The binder covers a patch of the VirK protein, from the Rhizobium/Agrobacterium group, made of beta strands and their neighbouring loops. This surface offers aromatic rings, prolines and methionines to pack against, scattered charges, and backbone groups available for hydrogen bonding. All structures and binding effects described here are computed, not measured.

Target sequence: MHYSIAPAIGLGLFLMPLASHAATALPNAGAVQTALTSGETVNVVLDLTKCTSADDQKKPGTMKGGLRISAFLIRPDNSISFSDEHFTITTMDKKPIYQFLRYSLKPDDTVSFTMTTLSMPEMTQKGEVIAYNCKLGDGMSFFKP

Starting minibinder, 88 residues: GYTEAELRRLERRGKDGSLAERIEFVREMAEYARRQAEETGSEEMRDLYQYLSRLDVKGLSDKRMKNVVRMAISIVSARNRVFFFANQ

In silico complex, binder last:
């Protein structure tokens, strides 16, 4: 005589461990430095509408974006420099450009941001360098994934 | 899309190839961009097609041609994911 030991398992629950990683906001420049120097991935979320122009009072380039820090330099004053680059075709005049983005996260939790636009195919500066000052957590946020 | 091996071959042909190979590189990238624009509706691919199809490859210096190769490979491979609108 056989006992059935197959339990009636409710179907709806496969407990595959969902490798769900809630991103962890890094609260200050020291935490960002610690994460980077520990070999961890740091993602940046940028919202220039929350930053102030460093050079002129142009208003409203409403730029939002993100990057993963792939390479960084920690300077003797403990500022953290990193950059990003990409090719794109501008929506305004449909001309190709190269954008070079530079970031400096300072120990006081401020971030200076510059964007240099180069024309294609010449790779010469197009327009003025755009500069903003942002605050960590307000316009420039850093996360561990 | 292109595999990494295909992208490397294309990049070498465009950067280091003869004028004929460079013209062929631009034609291939333009045709790829056109097909991608048709299949996906991508405005970026349409714009890339228009730029490449009007490009005078014979008139480009070696340096400028290499810049075009870098750009085309970067856009078709979708390697950079930061989106900024440079509206001034």
């Amino acid at each position: 005589m056989h006992y059935s030991i197959a339990p009636a398992i409710g179907l709806g629950l496969f407990l595959m461990p969902l490798a769900s990683h809630a991103a962890t906001a890094l609260p200050n420049a020291g935490a960002v430095q610690t994460a980077l120097t520990s070999g961890e991935t740091v993602n940046v979320v940028l919202d220039l509408t929350k930053c102030t122009s460093a050079d002129d009072q142009k208003k409203p380039g409403t730029m939002k974006g993100g990057l993963r820090i792939s390479a960084f330099l920690i300077r003797p004053d403990n500022s953290i420099s990193f950059s990003d680059e990409h090719f794109t075709i501008t929506t305004m005049d449909k001309k190709p450009i190269y954008q070079f983005l530079r970031y400096s996260l300072k120990p006081d939790d401020t971030v200076s941001f510059t964007m240099t636009t180069l024309s294609m195919p010449e790779m010469t500066q197009k327009g003025e360098v755009i500069a903003y000052n942002c605050k960590l957590g307000d316009g420039m946020s850093f996360f561990k994934p | 899309g292109y595999t990494e091996a295909e992208l490397r071959r294309l990049e070498r042909r465009g950067k280091d190839g003869s004028l004929a190979e460079r013209i062929e590189f631009v034609r291939e990238m333009a045709e790829y961009a056109r097909r991608q624009a048709e299949e996906t509706g991508s405005e970026e691919m349409r714009d890339l097609y228009q730029y490449l199809s009007r490009l005078d490859v014979k008139g480009l210096s070696d340096k400028r041609m290499k810049n075009v190769v870098r750009m085309a490979i970067s856009i078709v491979s979708a390697r950079n994911r930061v989106f900024f609108f440079a509206n001034q």

Target residues are always labelled as such, and all others are the binder's. Initially, the binder's third helix lies against target Ile89, Lys94 and Pro96, while its fourth covers target Phe87 and the loop from target Met120 to Met123. A tail, comprising a short strand and flanking loops, reaches target Met63 and Gly66. Each mutant is made from the incumbent, the best design so far.

## Arg64Tyr

Built from the starting design, the Arg64Tyr mutant is predicted to be much the weaker binder. Arg64, in the fourth helix, rests against target Pro121, and with tyrosine there no reliable binding arrangement emerges. A rigid ring may fit beside this loop less easily than a flexible chain. The starting design stays.

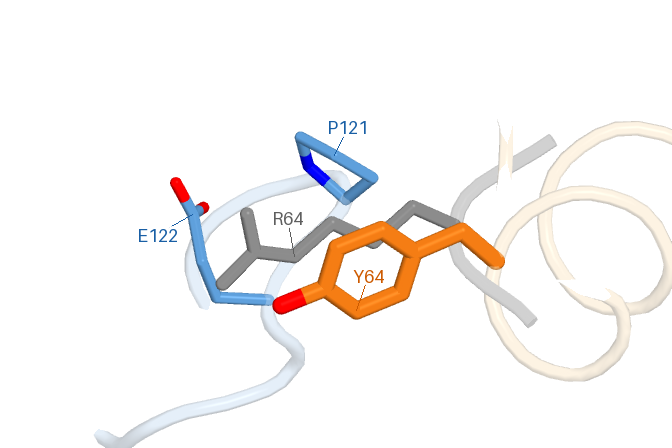
Arg64Tyr beside target Pro121 and Glu122, with the old side chain gray, the new one orange and target residues blue. Throughout, dashed lines are the polar contacts of just the one model drawn; some don't hold up in repeat predictions, and the text doesn't count them.

## Glu43Asp/Arg64Tyr/Ile75Met/Phe84His

By the model's reckoning, Glu43Asp/Arg64Tyr/Ile75Met/Phe84His binds far more weakly than the incumbent. Originally Glu43 forms a salt bridge with target Lys94, Ile75 meets target Phe87, and Phe84 sits among target Leu46, Met63, His86 and Leu101. The mutant cannot be placed with confidence. Arg64Tyr does that alone, so we learn little about its companions.

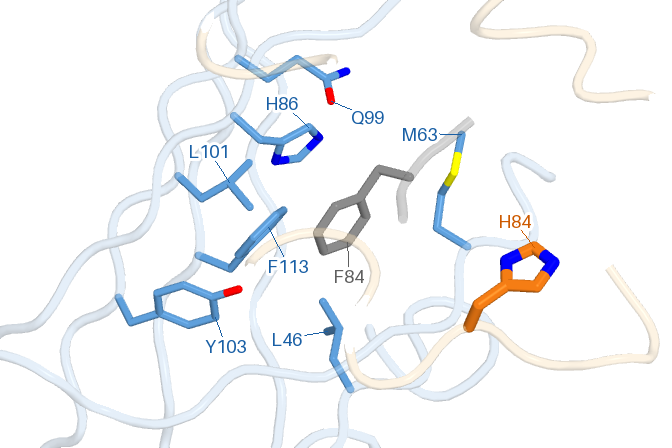
Phe84His, overlaid on the earlier pose, among target Leu46, Met63, His86 and Leu101.

## Val68Leu

Val68Leu versus the incumbent: they are predicted to bind about equally. Either side chain at this fourth-helix position only grazes target Met120 and Pro121. The binder shifts, so that Glu44 hydrogen-bonds to target Thr88 and Phe83 meets target Gly65 and Gly66, while Phe84 leaves target Leu46 and Leu101. Gains and losses may cancel, and valine stays.

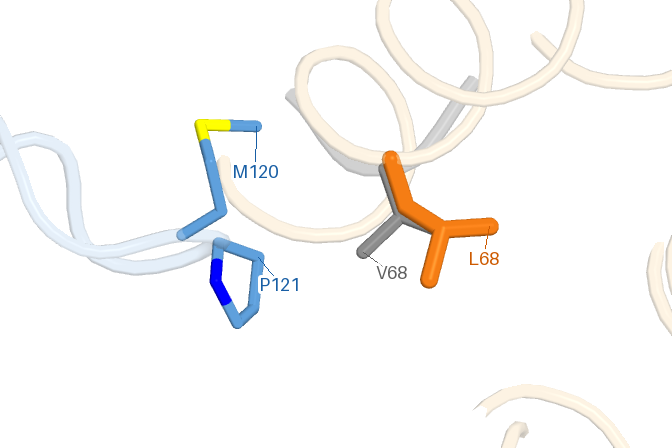
Val68Leu near target Met120 and Pro121.

## Arg64Asp/Val82Gln/Phe84Trp/Gln88Arg

The computed affinity of Arg64Asp/Val82Gln/Phe84Trp/Gln88Arg is far higher than the incumbent's. Asp64 still rests on target Pro121, and in a shifted pose Lys63 gains a hydrogen bond to the backbone of target Glu122. Val82's packing against target Gly66 and Leu67 disappears, as does Phe84's cluster, and none of the new tail residues holds a steady contact.

These contacts hardly explain so large a gain, and no single change can be credited. All four are carried forward.

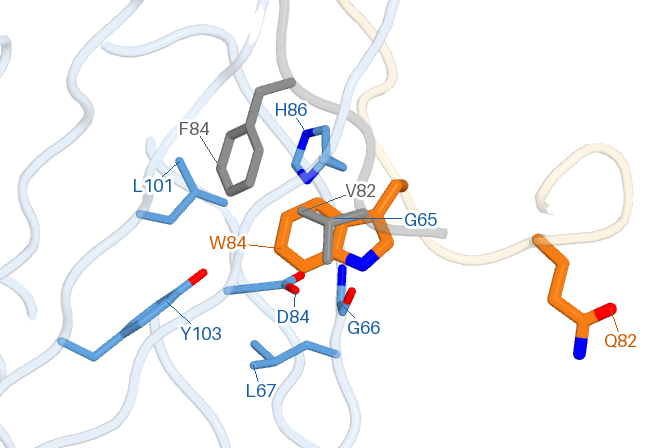
Phe84Trp and Val82Gln, with the designs superimposed, near target Gly66, Leu67, His86 and Leu101.

## Leu60Glu/Val68Ala/Met71Ser/Phe85Leu

The predicted verdict on Leu60Glu/Val68Ala/Met71Ser/Phe85Leu is greatly reduced binding. In the incumbent, Met71 reaches from the fourth helix to target Phe87, Pro96 and Met120, while the other three positions touch lightly at most. The mutant finds no dependable pose. Small, polar serine plausibly leaves that hydrophobic patch unfilled, though its effect is not isolated.

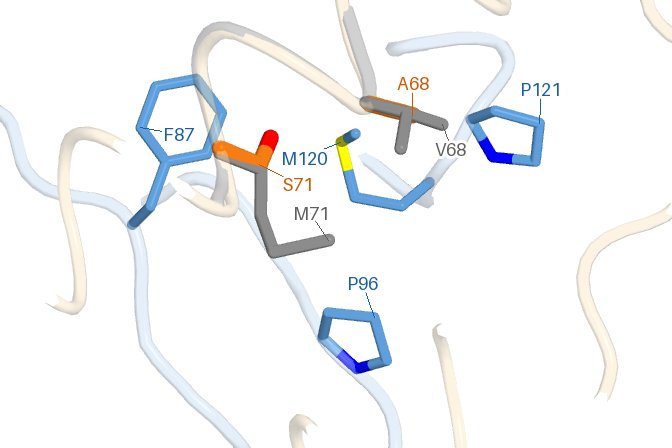
Met71Ser and Val68Ala, overlaid on the earlier pose, with target Phe87, Pro96, Met120 and Pro121.

## Val68Leu on the current incumbent

If Val68Leu were made now, binding would be expected to suffer severely. Leucine again only brushes target Met120 and Pro121, while Glu44 gains a hydrogen bond to target Thr88 and Arg70 a salt bridge to target Glu85. The contacts do not explain the loss. Notice that a change tolerated in one background can be costly in another.

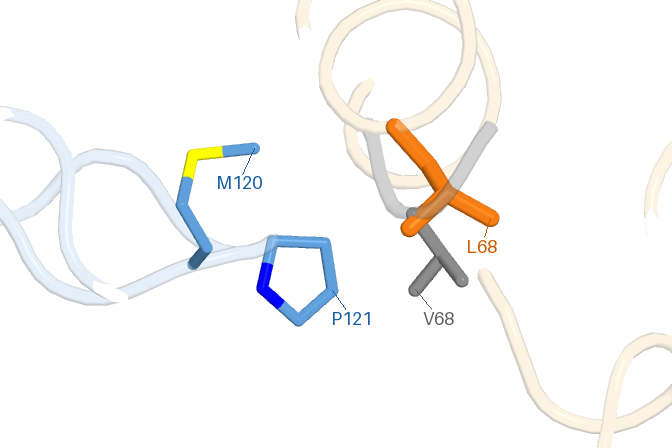
Val68Leu alongside target Met120 and Pro121.

## Asp47Trp

Made from the incumbent, the Asp47Trp mutant is modelled as the weaker binder by far. Asp47, in the third helix, fits against target Ile89 and Lys94, whereas the mutant has no convincing placement. The bulky indole ring is probably hard to accommodate here, and aspartate stays.

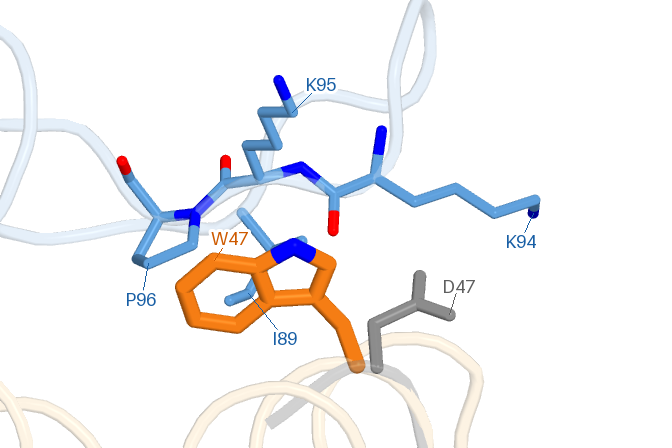
Asp47Trp, overlaid on the earlier pose, near target Ile89, Lys94 and Pro96.

## Leu48Ile/Arg70Phe/Phe85Thr/Ala86Gly

The model judges Leu48Ile/Arg70Phe/Phe85Thr/Ala86Gly a weaker binder than the incumbent. Ile48 packs more closely against target Ile89, and Phe70 adds target Tyr98 and Met123 to arginine's contact with target Phe87. Positions 85 and 86 remain unengaged, and Asp47 leaves target Lys94. Extra packing guarantees nothing: perhaps glycine loosens the strand, but the changes cannot be separated.

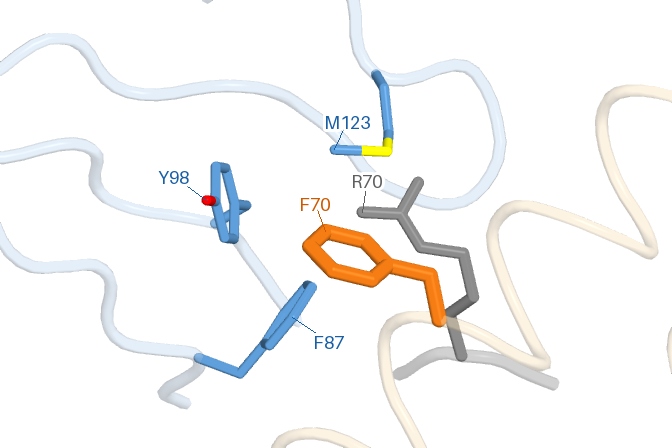
Arg70Phe with target Phe87, Tyr98 and Met123.

## Asn67Ser

So, Asn67Ser against the incumbent: the mutant is predicted to bind much more weakly. Asn67, in the fourth helix, hydrogen-bonds to the backbone of target Pro121 and touches target Met123. Serine meets target Met120 and Met123, but the hydrogen bond is gone and the binder moves. This single change suggests that the reach of asparagine's amide helps anchor the helix.

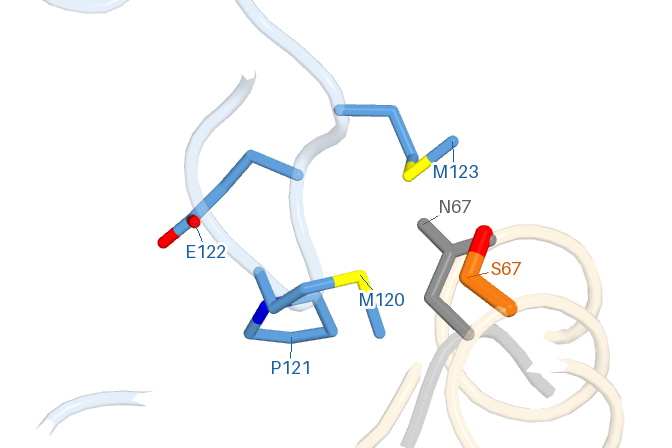
Asn67Ser beside the target loop from Met120 to Met123.

## Tyr51Glu/Leu60Ala/Phe85Leu/Arg88Lys

For Tyr51Glu/Leu60Ala/Phe85Leu/Arg88Lys, predicted affinity is far below the incumbent's. Of these positions, only Tyr51 in the third helix has a firm contact, against target Pro96, and the mutant's position on the target is uncertain. Aromatic rings pack well against proline, so the charged glutamate is a reasonable suspect, though unproven.

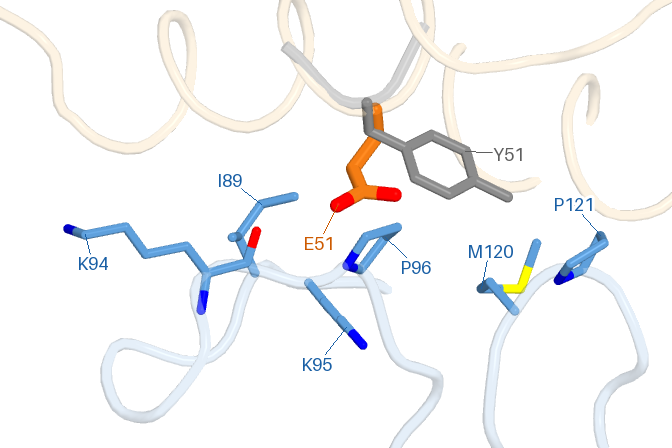
Tyr51Glu, overlaid on the earlier pose, near target Ile89, Pro96 and Met120.

## Ala86Asn

The computed verdict on Ala86Asn is improved binding. Alanine has no lasting contact, whereas Asn86 packs against target Lys64 and forms a backbone-to-backbone hydrogen bond with it. Alanine has the same backbone groups, so asparagine presumably helps by favouring a suitable strand position.

The binder also resettles. Glu44 hydrogen-bonds to the backbone of target Phe87, and Asp47 trades target Lys94 for target Phe87 and Thr88, while Arg70 leaves target Phe87 and Met71 leaves target Pro96. This mutant becomes the incumbent.

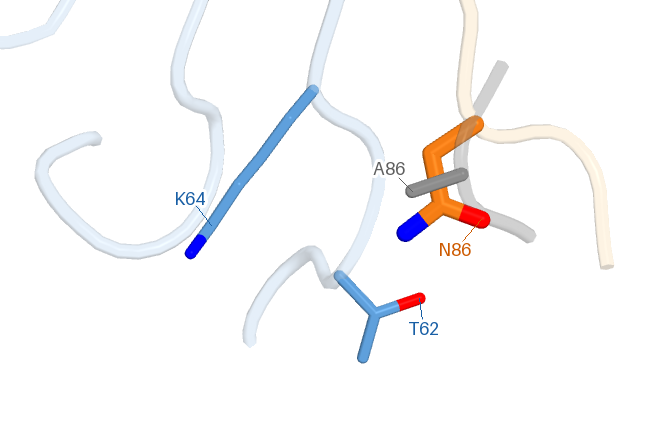
Ala86Asn with target Thr62 and Lys64.

## Asp47Pro/Ser74Glu/Trp84Ile/Arg88Glu

Making Asp47Pro/Ser74Glu/Trp84Ile/Arg88Glu would, by prediction, badly compromise binding. Pro47 lacks aspartate's hydrogen bonds to target Thr88 and Ile89. Trp84, which in this incumbent packs against target Val45 and Gly65 and pairs with the backbone of target Gly66, gives way to an isoleucine lying at target Thr91. Glu74 does gain a hydrogen bond to the backbone of target Phe87. Proline's tendency to disrupt helices and the displaced strand may both contribute.

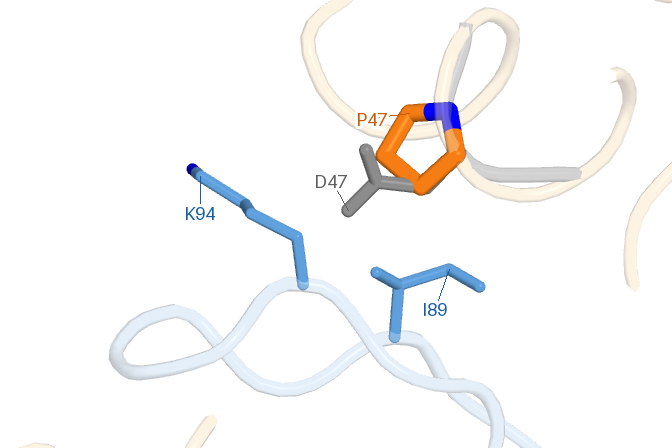
Asp47Pro, with the designs superimposed, near target Ile89 and Lys94.

## Glu44Asp/Ser74Val/Gln82Leu/Arg88Tyr

Derived from the incumbent, Glu44Asp/Ser74Val/Gln82Leu/Arg88Tyr is predicted to be the weaker binder. Loop residue Gln82 hydrogen-bonds to target Asp84, His86 and the backbone of target Glu85, which leucine's side chain cannot do. Asp44 bonds to target His86 instead of target Phe87, Val74 stays peripheral, and Tyr88 reaches target Phe100 and Arg102. Losing the glutamine network may outweigh these new contacts.

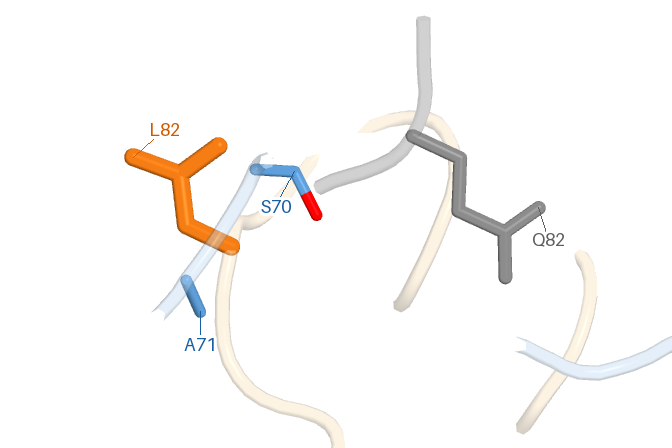
Gln82Leu, with the designs superimposed, near target Ser70 and Ala71.

## Glu44Met/Asp47Arg/Phe83Val/Asn86Asp

As modelled, Glu44Met/Asp47Arg/Phe83Val/Asn86Asp is about as good a binder as the incumbent. Hydrogen bonds at positions 44 and 47 vanish, but Met44 lies against target His86 and Phe87, and Arg47 along target Phe87, Thr88 and Ile89. Val83 loses phenylalanine's hold on target Asn43, Gly66 and Leu67, and Asp86 leaves target Lys64. Packing by the long helix side chains may compensate. None of the changes is kept.

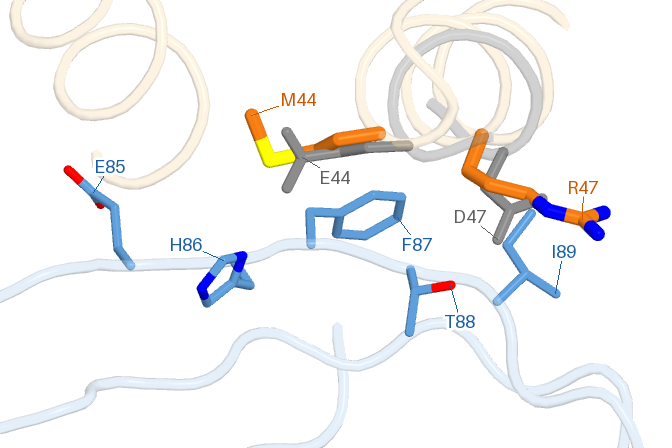
Asp47Arg and Glu44Met along the target strand from Glu85 to Ile89.

## Ser77Asn

Set Ser77Asn against the incumbent, and predicted binding is about the same. Neither side chain at this fourth-helix position engages the target steadily, which probably explains why swapping one small polar group for another matters little. Serine stays.

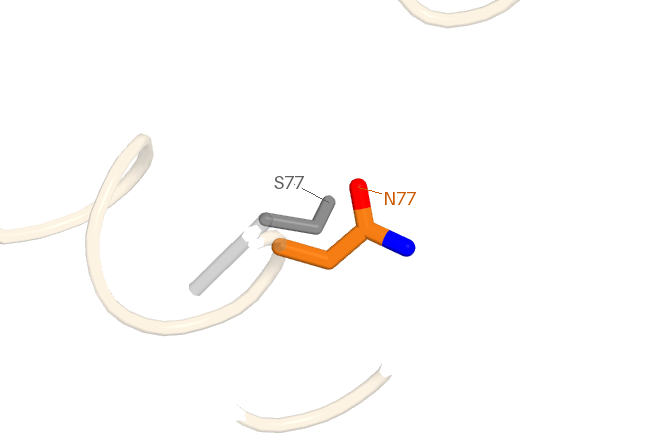
Ser77Asn, with no target residue close enough to be drawn.

## Met71Arg/Gln82Lys/Phe83Trp/Arg88Lys

The modelled affinity of Met71Arg/Gln82Lys/Phe83Trp/Arg88Lys is much lower than the incumbent's. No trustworthy complex emerges, so we must reason from the old contacts. Arginine would bring charge to Met71's place among target Phe87, Tyr98 and Met120. Lysine cannot accept hydrogen bonds as Gln82's amide can, and tryptophan may crowd Phe83's site. Any of these could contribute.

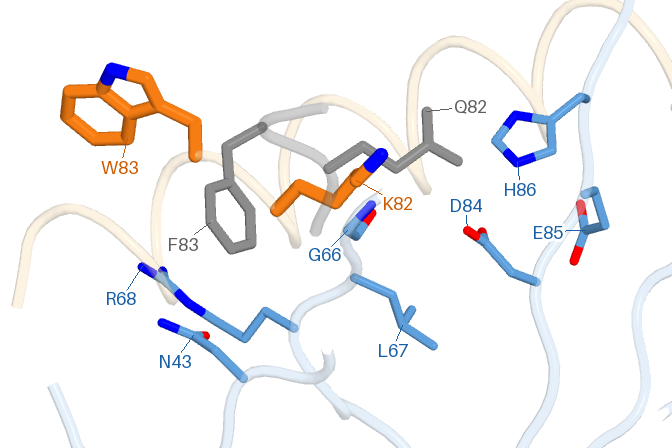
Phe83Trp and Gln82Lys, overlaid on the earlier pose, near target Asn43, Leu67, Asp84 and His86.

## Gln50Glu/Ile75Leu/Phe83Met/Phe85Asn

The model's verdict on Gln50Glu/Ile75Leu/Phe83Met/Phe85Asn is reduced binding. Position 50 lets go of target Ile89, position 83 disengages, and position 85 loses target Met63 and His86. Ile75 spans target Glu85, His86, Phe87 and Tyr98, whereas leucine meets target Phe87 and Ile89 in a shifted pose. Removing both tail phenylalanines may loosen that end, though no change is isolated. The incumbent stays.

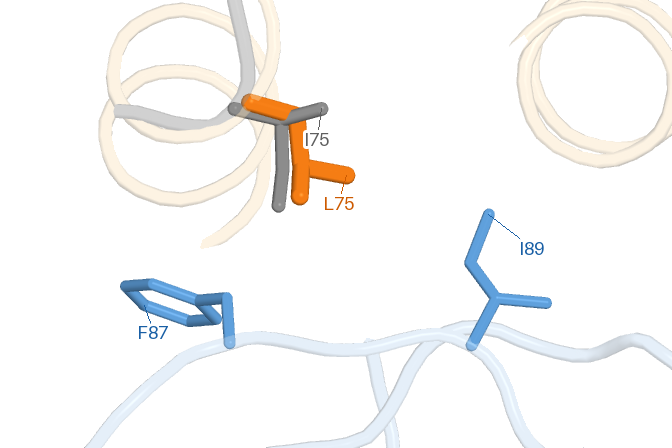
Ile75Leu, with the designs superimposed, near target Phe87 and Ile89.

## What the target asks of a binder

The best design overall carries Arg64Asp/Val82Gln/Phe84Trp/Ala86Asn/Gln88Arg. It is predicted to bind far better than the start, with a confidently modelled interface.

Final sequence: GYTEAELRRLERRGKDGSLAERIEFVREMAEYARRQAEETGSEEMRDLYQYLSRLDVKGLSDKDMKNVVRMAISIVSARNRQFWFNNR

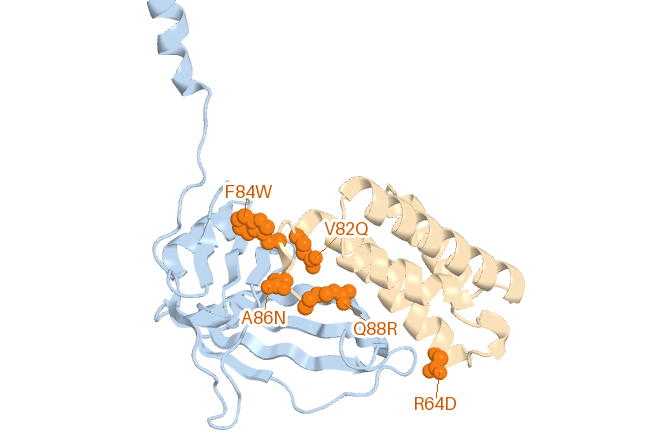
The final complex, with the target pale blue, the binder pale orange and side chains that differ from the start as orange spheres.

The predictions favour hydrophobic cover around target Phe87, supplied by Leu48, Tyr51, Met71 and Ile75. Polar groups flank it: Glu44 and Asp47 bond to the target strand from Phe87 to Ile89, while Lys63 and Asn67 hold the target backbone at Pro121 and Glu122. Single changes support asparagine at both 67 and 86.

In the favoured tail, Arg81, Trp84 and Asn86 pair backbones with target Arg68, Gly66 and Lys64, respectively. Gln82 supplies a hydrogen-bonding amide, and aromatic residues at 83 to 85 supply packing. There is some latitude, since a mutant with methionine at 44 and arginine at 47 holds level despite losing contacts at 83 and 86.

The predictions argue against tyrosine at 64, tryptophan at 47, serine at 67 and, depending on background, leucine at 68. With less certainty, because these changes come in groups, they also discourage proline at 47, glutamate at 51, polar or charged residues at 71, and leucine or lysine in place of Gln82.